User: The target is an ArsR family transcriptional regulator from Halobacteriales: MDRQPSSDAVADDRTDTRGGCCSSVSHDLTEHDVEIDVRTFSALANDTRYEALRLLAAADGGVCACDLELDVNQSTTSRALGALYEAGLVDRRKEGRWRYYTTTPRAEGILAAVDAGREGSE

The starting design is a 78-residue minibinder: NLSPEEEEEEAISRFNLDNQEEEAEDLLELLDEKLGDSEIGRRIRSMVLTALAIARETRDSSFLWSSVKAFQRIMRAL

This is the structural model for those sequences.
């Protein structure tokens, strides 16, 4: 890094958070933590993947793959579930001969935060 | 040399293929339990095995996914 380019501006009326001398803005997450979080939100930046996650979150107890219906072809559905699984947003479990998808605690927390930010129901 | 985006696509594809093969194997066991040596059981088994072969040859599990889901719905109705 180099805050030297920003310090090429004469030092100044800057806040302590601008880093010119002994302090800078920082956070406590590791590079690994940031990478995981970015992948999580990147997985949600897609209409089909977000719709799939919302449907899974609305269902109590999990959804069998054969019952999950999205308004897209089956290849797109399969890839959406794979992307959500790889991002840690859904789990898959087997009960007997049937497999069920469920939301993870991480996904549920994210959706709850999104819902808390909504301004009332329509 | 793969970009991060290409690496993610490979991981998703690998998950999908592995997952579909596992579900197809479970379906084949269910067919044995419910339909045994019946003519319709043999026909469905042949279609599932064909879909598996296609997925392995092409490395594209979309046909297998569709086939497995359709037969799972049929088997649940029986």
């Amino acid at each position: 890094m180099d805050r030297q380019p920003s310090s090429d501006a004469v030092a100044d009326d800057r806040t302590d958070t601008r880093g010119g001398c002994c302090s800078s803005v920082s956070h406590d997450l590791t590079e690994h933590d940031v990478e995981i979080d970015v992948r999580t939100f990147s997985a949600l930046a897609n209409d089909t993947r977000y719709e799939a996650l919302r449907l899974l979150a609305a269902a109590d107890g999990g959804v069998c793959a054969c019952d999950l219906e999205l308004d897209v072809n089956q290849s797109t559905t399969s890839r959406a579930l794979g992307a959500l699984y790889e991002a840690g947003l859904v789990d898959r479990r087997k009960e007997g001969r049937w497999r069920y998808y469920t939301t993870t605690p991480r996904a549920e927390g994210i959706l709850a935060a999104v819902d808390a930010g909504r301004e009332g129901s329509e | 040399n793969l970009s991060p985006e290409e690496e993610e696509e490979e991981a998703i594809s690998r998950f999908n293929l592995d997952n579909q093969e596992e579900e197809a194997e479970d379906l084949l066991e269910l067919l044995d339990e419910k339909l045994g040596d019946s003519e319709i059981g043999r026909r469905i088994r042949s279609m599932v095995l064909t879909a598996l072969a296609i997925a392995r040859e092409t490395r594209d599990s979309s046909f297998l996914w569709s086939s497995v889901k359709a037969f799972q719905r049929i088997m649940r109705a029986l």

Where does it sit?

Model: The binder's first helix runs past target Gly82 and Tyr85 and presents acidic side chains to a basic patch, target Arg92, Lys94, Arg97 and Arg99. Its third helix covers target Ala65, Cys66 and Gln74, and both helices reach target Trp98. All structures and effects here come from prediction, not measurement. Mutations are always in the binder, and each design is compared with the best so far, called the reference.

User: What do Leu30 to Val and Lys34 to Asp do?

Model: This design ranks far higher and becomes the reference. In the first helix, Val30 keeps leucine's contacts with target Arg97 and Trp98, while Asp34 forms a salt bridge to that arginine where lysine had no steady partner. Binder Glu29 loses target Arg97, but binder Leu27 now meets target Trp98 and binder Glu23 hydrogen-bonds to target Tyr101.

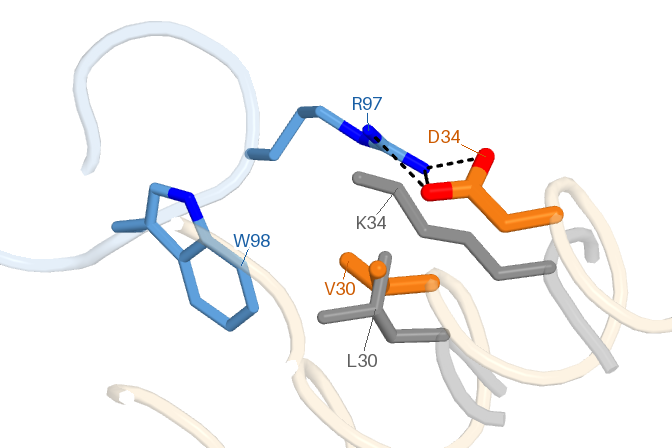
Leu30 to Val and Lys34 to Asp beside target Arg97 and Trp98, with old side chains gray, new ones orange and target residues blue. Each close-up shows one of several predicted models, with close polar atoms joined by dashes; the text follows the consensus of the predictions, so the two can differ.

User: And Glu22 to Trp with Glu23 to Ile?

Model: The calculation strongly disfavors them and cannot place the binder reliably. In the reference, Glu22 pairs with target Arg92 and Arg99, and Glu23 bonds to target Tyr101. Hydrophobic replacements probably suit this charged patch poorly.

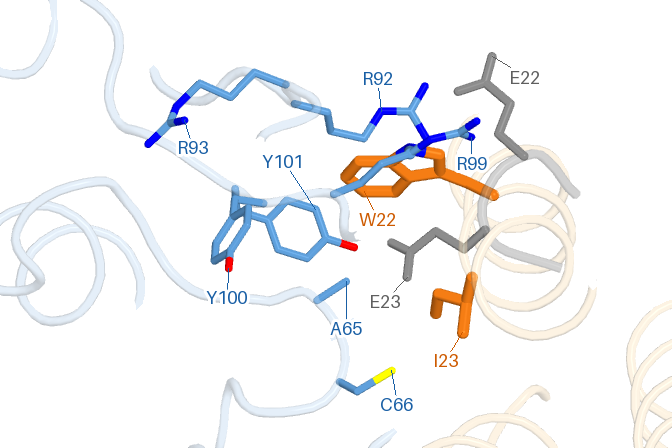
Glu22 to Trp and Glu23 to Ile near target Arg92, Arg99 and Tyr101.

User: What about Ala11 to Leu and Phe15 to Arg?

Model: They are predicted to be harmless, and the reference stays. Leu11 only grazes target Glu86, which alanine rested against. Arg15 keeps phenylalanine's contact with target Tyr85 and trades target Gly82 and Arg92 for a salt bridge to Glu86, perhaps an even exchange.

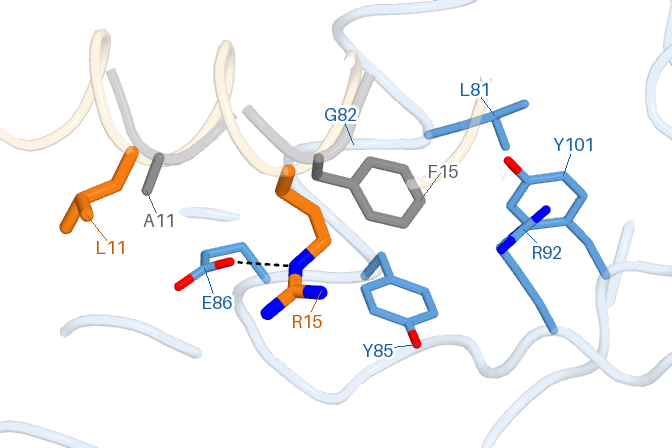
Ala11 to Leu and Phe15 to Arg near target Gly82, Tyr85 and Glu86.

User: How does Asn19 to Glu fare?

Model: It ranks lower. Glutamate keeps the hydrogen bond to target Tyr101 and turns the one to target Arg92 into a salt bridge, yet binder Glu23 loses its own bond to that tyrosine. Another acid so near binder Glu22 and Glu23 may unsettle the arrangement.

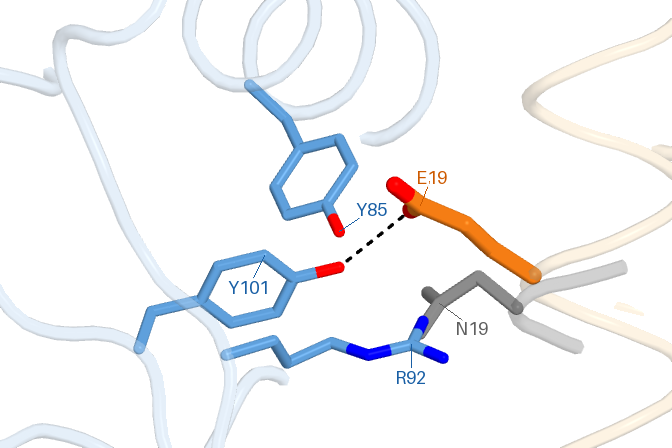
Asn19 to Glu beside target Arg92 and Tyr101.

User: Val30 to Asp, Ser62 to Pro and Lys69 to His?

Model: This design ranks far lower, with no dependable binding mode. Aspartate puts charge where valine met target Trp98, proline may distort the third helix near target Ser75, and histidine may not reproduce lysine's fit against target Cys66 and Gln74. Any of these could be responsible.

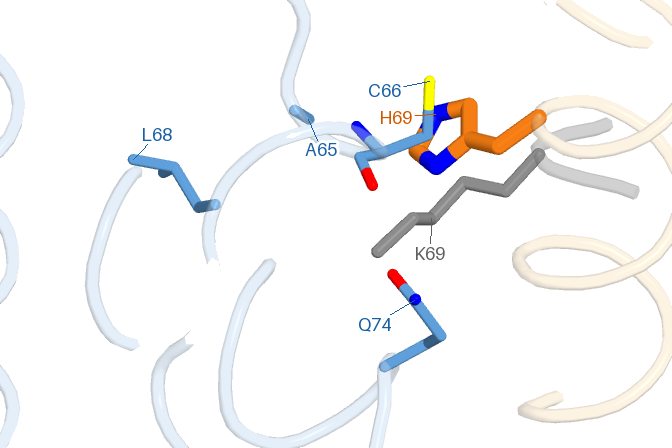
Lys69 to His near target Ala65, Cys66 and Gln74.

User: What of Val30 to Leu, Asp34 to Lys and Ala70 to Ser?

Model: They are predicted to be very harmful. Restoring the starting residues removes position 34's salt bridge to target Arg97, and binder Leu27 leaves target Trp98. Position 70 has no steady partner either way, so the reversions are the likelier cause.

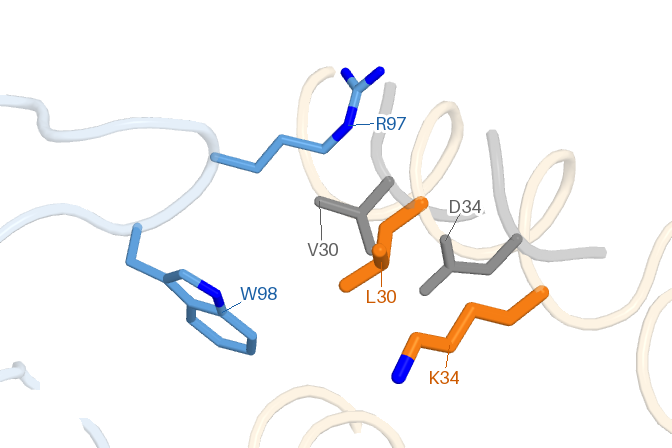
Val30 to Leu and Asp34 to Lys beside target Arg97 and Trp98.

User: And Asp26 to Ser with Glu33 to Ile?

Model: The pair ranks far lower. Asp26 formed salt bridges with target Lys94 and Arg99, whereas serine hardly reaches the target. Ile33 gives up glutamate's bridge to target Arg97. The basic patch appears to need opposing charge along this helix.

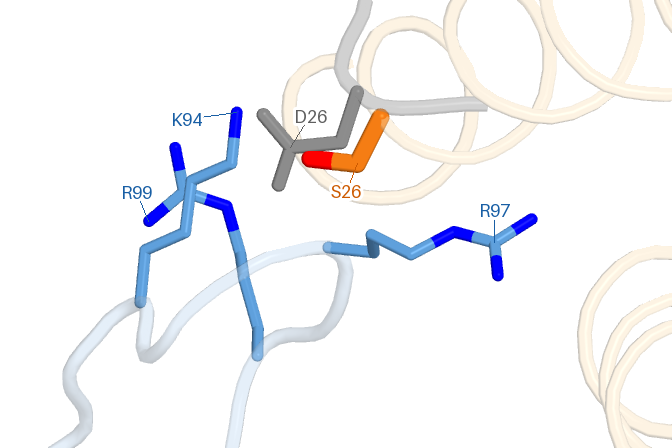
Asp26 to Ser near target Lys94, Arg97 and Arg99.

User: Glu9 to Ser, Glu23 to His and Asp34 to Asn?

Model: These are heavily disfavored, and the binder's placement becomes uncertain. The original acids engaged target Arg79, Tyr101 and Arg97, respectively. Lost negative charge is a plausible cause, though no single mutation can be blamed.

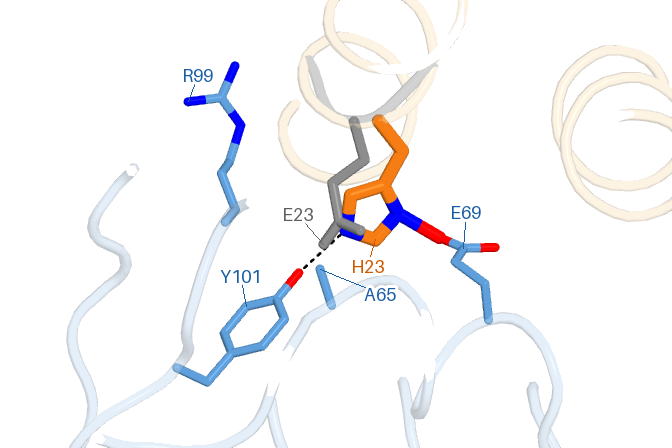
Glu23 to His near target Arg99 and Tyr101.

User: What happens with Glu9 to Gln and Val30 to Leu?

Model: The design ranks far lower. Gln9 drops the salt bridge to target Arg79. Leu30 still touches target Arg97 and Trp98, but binder Leu27 loses that tryptophan and binder Asp26 no longer packs against target Arg99.

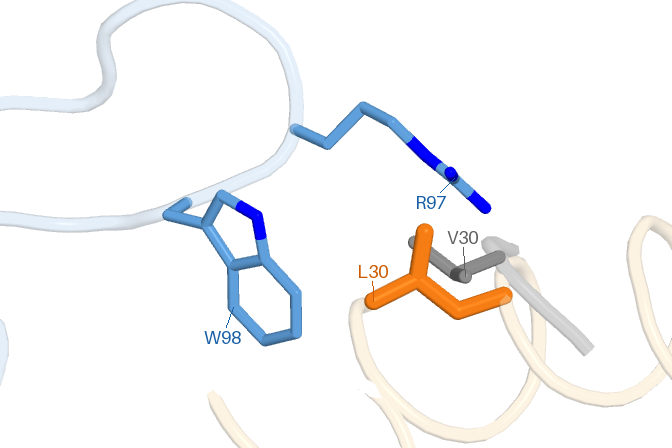
Val30 to Leu beside target Arg97 and Trp98.

User: And Val30 to Leu alone?

Model: It is predicted to be very harmful by itself. Leucine touches the same target residues as valine, yet binder Leu27 again loses target Trp98, and binder Glu23 loses its bond to target Tyr101. The shorter valine probably lets the helix settle closer, so size here affects contacts several turns away.

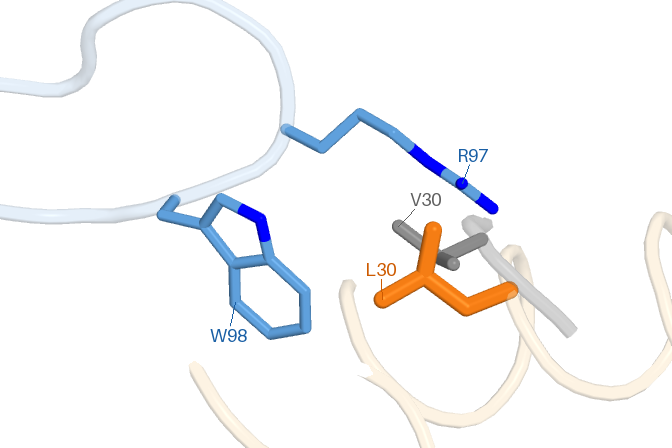
Val30 to Leu against target Arg97 and Trp98.

User: How about Ala11 to Thr with Glu33 to Lys?

Model: The calculation disfavors them. Thr11 preserves the contact with target Glu86, while Lys33 loses the salt bridge to target Arg97. Placing a positive charge near that arginine seems the likelier problem.

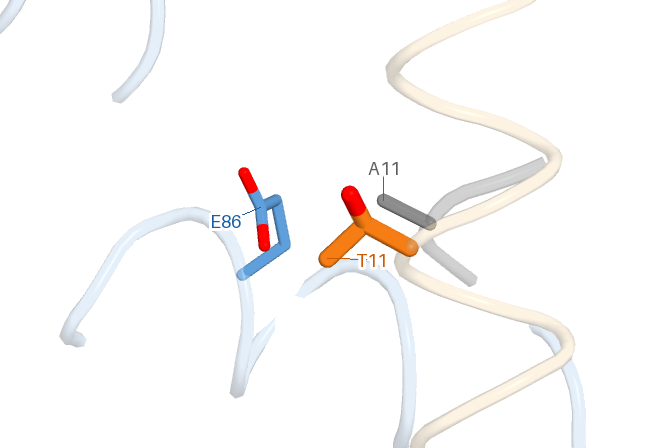
Ala11 to Thr beside target Glu86.

User: Glu9 to Asp and Glu22 to Asp?

Model: The ranking is about unchanged, so the reference stays. Asp9 no longer reaches target Arg79. Asp22 keeps the salt bridge to target Arg92 and still leans on target Arg99, though without bridging to it. Those lost pairings seem dispensable when the charge is retained.

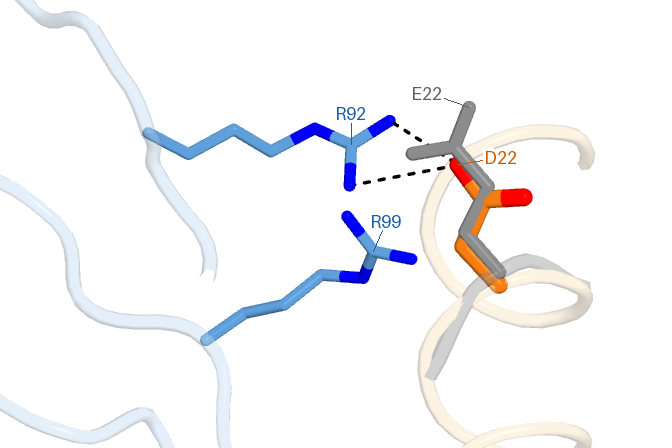
Glu22 to Asp beside target Arg92 and Arg99.

User: What does Lys69 to Met do?

Model: It is predicted to be helpful and enters the reference. This third-helix position still lies against target Ala65, Cys66 and Gln74, although both it and binder Trp65 lose hydrogen bonding to that glutamine. Methionine plausibly supplies lysine's packing without burying a charge.

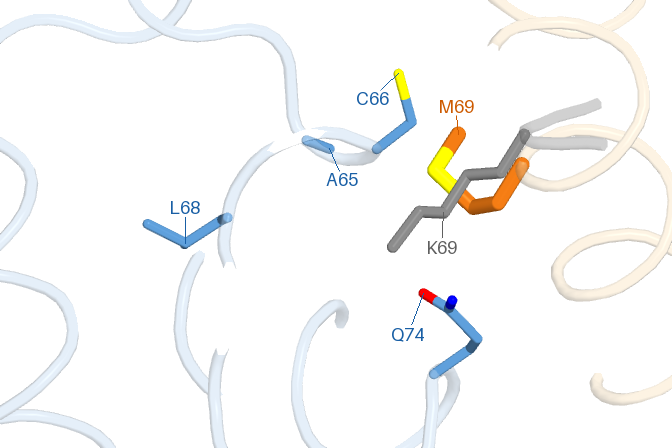
Lys69 to Met against target Ala65, Cys66 and Gln74.

User: Asn19 to Tyr, Leu27 to Phe and Arg76 to Tyr?

Model: This design ranks far lower and yields no trustworthy complex. Asn19 bonded to target Arg92 and Tyr101, Leu27 touched target Trp98, and Arg76 paired with target Asp67. Aromatic rings may crowd these sites while removing polar interactions.

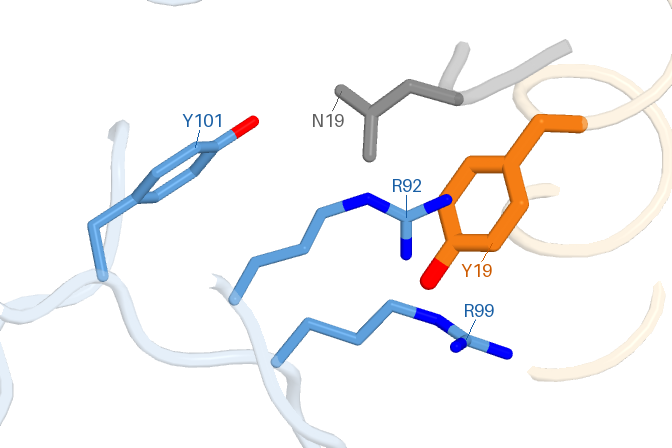
Asn19 to Tyr near target Arg92 and Tyr101, with the variant overlaid on the reference's pose.

User: And Leu49 to Tyr with Arg76 to Lys?

Model: They are predicted to be harmless but are not carried forward. Position 49, in the second helix, has no steady target contact before or after. Lys76 loses target Cys66 but retains arginine's salt bridge to target Asp67 and its packing against target Cys64 and Trp98.

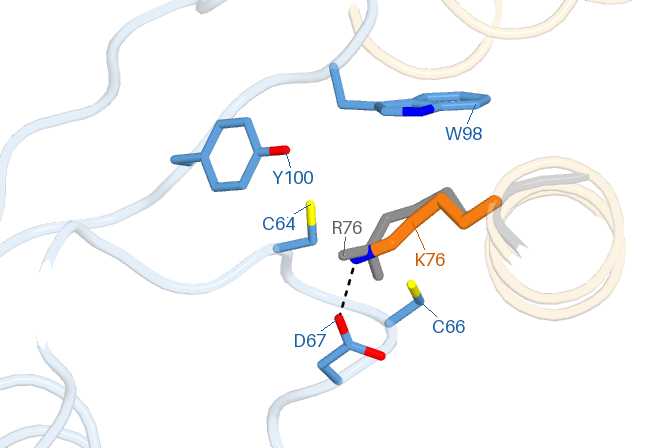
Arg76 to Lys near target Cys64, Asp67 and Trp98.

User: What about Ser13 to Thr?

Model: It ranks about level, leaving the reference in place. Threonine hydrogen-bonds to target Arg79, which serine only brushed. Such a bond may add little if water can satisfy the same groups.

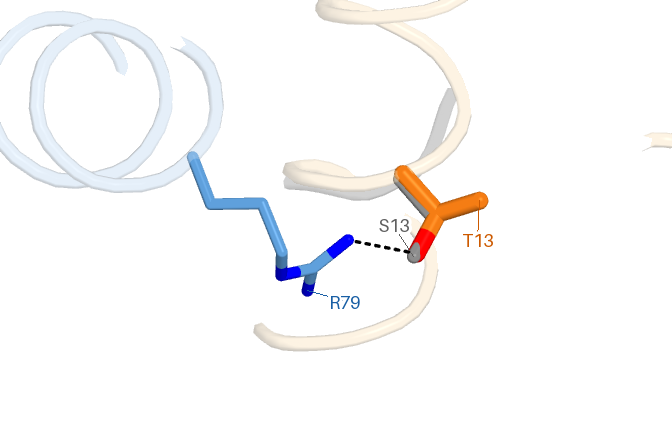
Ser13 to Thr beside target Arg79.

User: Gln20 to Asn, Ser67 to Val and Arg76 to Lys?

Model: The calculation favors this design, making it the reference. Asn20 keeps the hydrogen bond to target Ser78, Lys76 keeps the bridge to target Asp67, and position 67 still has no steady partner. Binder Asn16 gains bonds to target Ser78, and binder Glu23 regains target Tyr101. The shorter Asn20 might draw the first helix closer, or Val67 might steady the fold, but neither is tested alone.

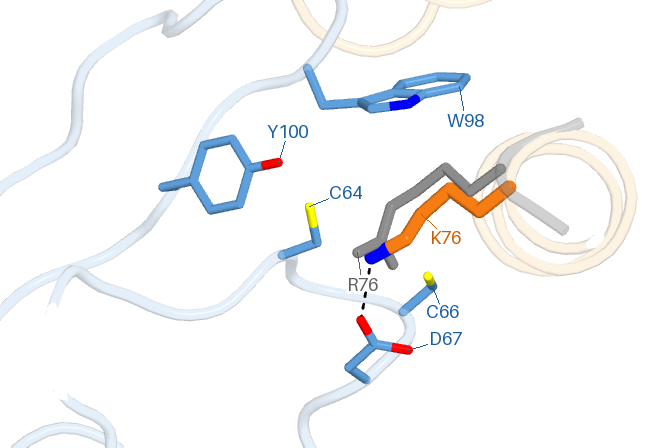
Arg76 to Lys near target Cys66, Asp67 and Trp98.

User: How do Glu9 to Val and Phe15 to Leu fare?

Model: They rank lower. Val9 loses only a faint contact with target Arg79. Leu15 keeps target Tyr85 but shifts from target Gly82 and Arg92 to Glu86, and binder Asn19 loses its bond to target Tyr101. Leucine may fill this surface less well than the ring, though the lost charge could also matter.

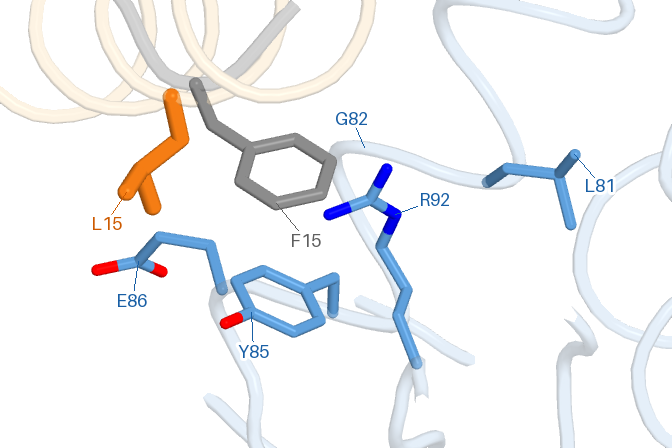
Phe15 to Leu near target Gly82, Tyr85 and Arg92.

User: Asn16 to Tyr, Val30 to Trp and Arg73 to Met?

Model: They are strongly disfavored, with no reliable placement of the binder. Asn16 bonded to target Ser78, and Arg73 to the backbone of target Cys66. Both interactions are at risk, and tryptophan probably overfills a position where even leucine is disfavored.

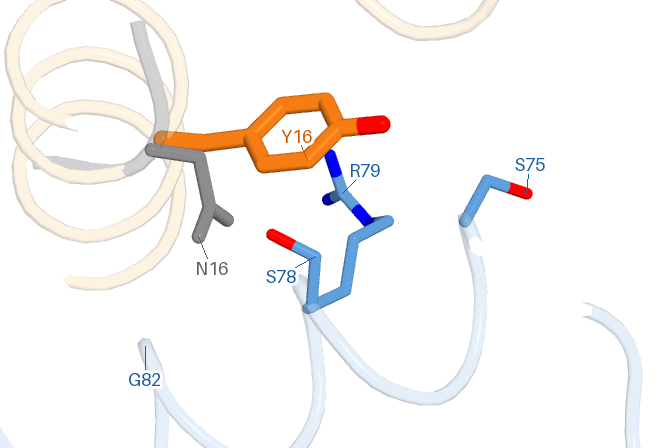
Asn16 to Tyr near target Ser78 and Arg79.

User: Which design ranks highest overall?

Model: The one carrying Gln20 to Asn, Leu30 to Val, Lys34 to Asp, Ser67 to Val, Lys69 to Met and Arg76 to Lys. It ranks far above the start, with a confidently predicted interface.

Its sequence is: NLSPEEEEEEAISRFNLDNNEEEAEDLLEVLDEDLGDSEIGRRIRSMVLTALAIARETRDSSFLWSVVMAFQRIMKAL

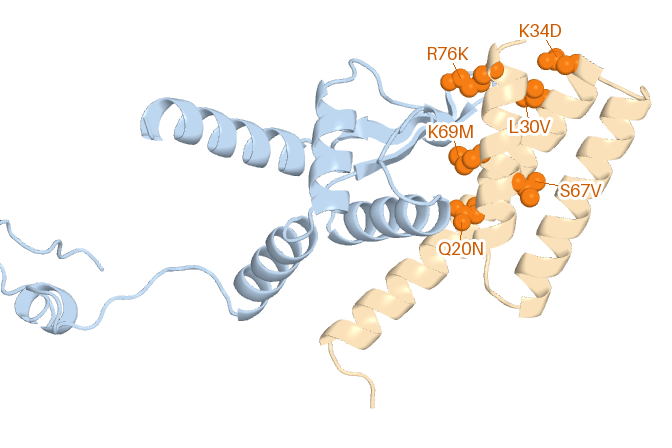
The final complex, with the target pale blue, the binder pale orange and side chains that differ from the start as orange spheres.

User: What does this target want from a binder?

Model: The predictions favor an acidic helix face, with binder positions 22, 26, 33 and 34 meeting target Arg92, Lys94, Arg97 and Arg99. Alongside it, binder Asn16 and Asn20 bond to target Ser78, binder Asn19 and Glu23 bond to target Tyr101, and binder Phe15 covers target Gly82 and Tyr85.

The clearest individual preferences are compact valine over leucine at binder position 30, against target Arg97 and Trp98, and methionine over lysine at 69, against target Ala65 and Cys66. On that same helix, binder Trp65 lies against target Gln74 and Leu81, though it is never varied, and either lysine or arginine at 76 pairs with target Asp67.

The calculation disfavors extra bulk at 30 and an acid at 19. Judging from combined mutations, it also disfavors stripping the acids that face the basic patch and putting large aromatic rings in place of the small hydrogen-bonding side chains.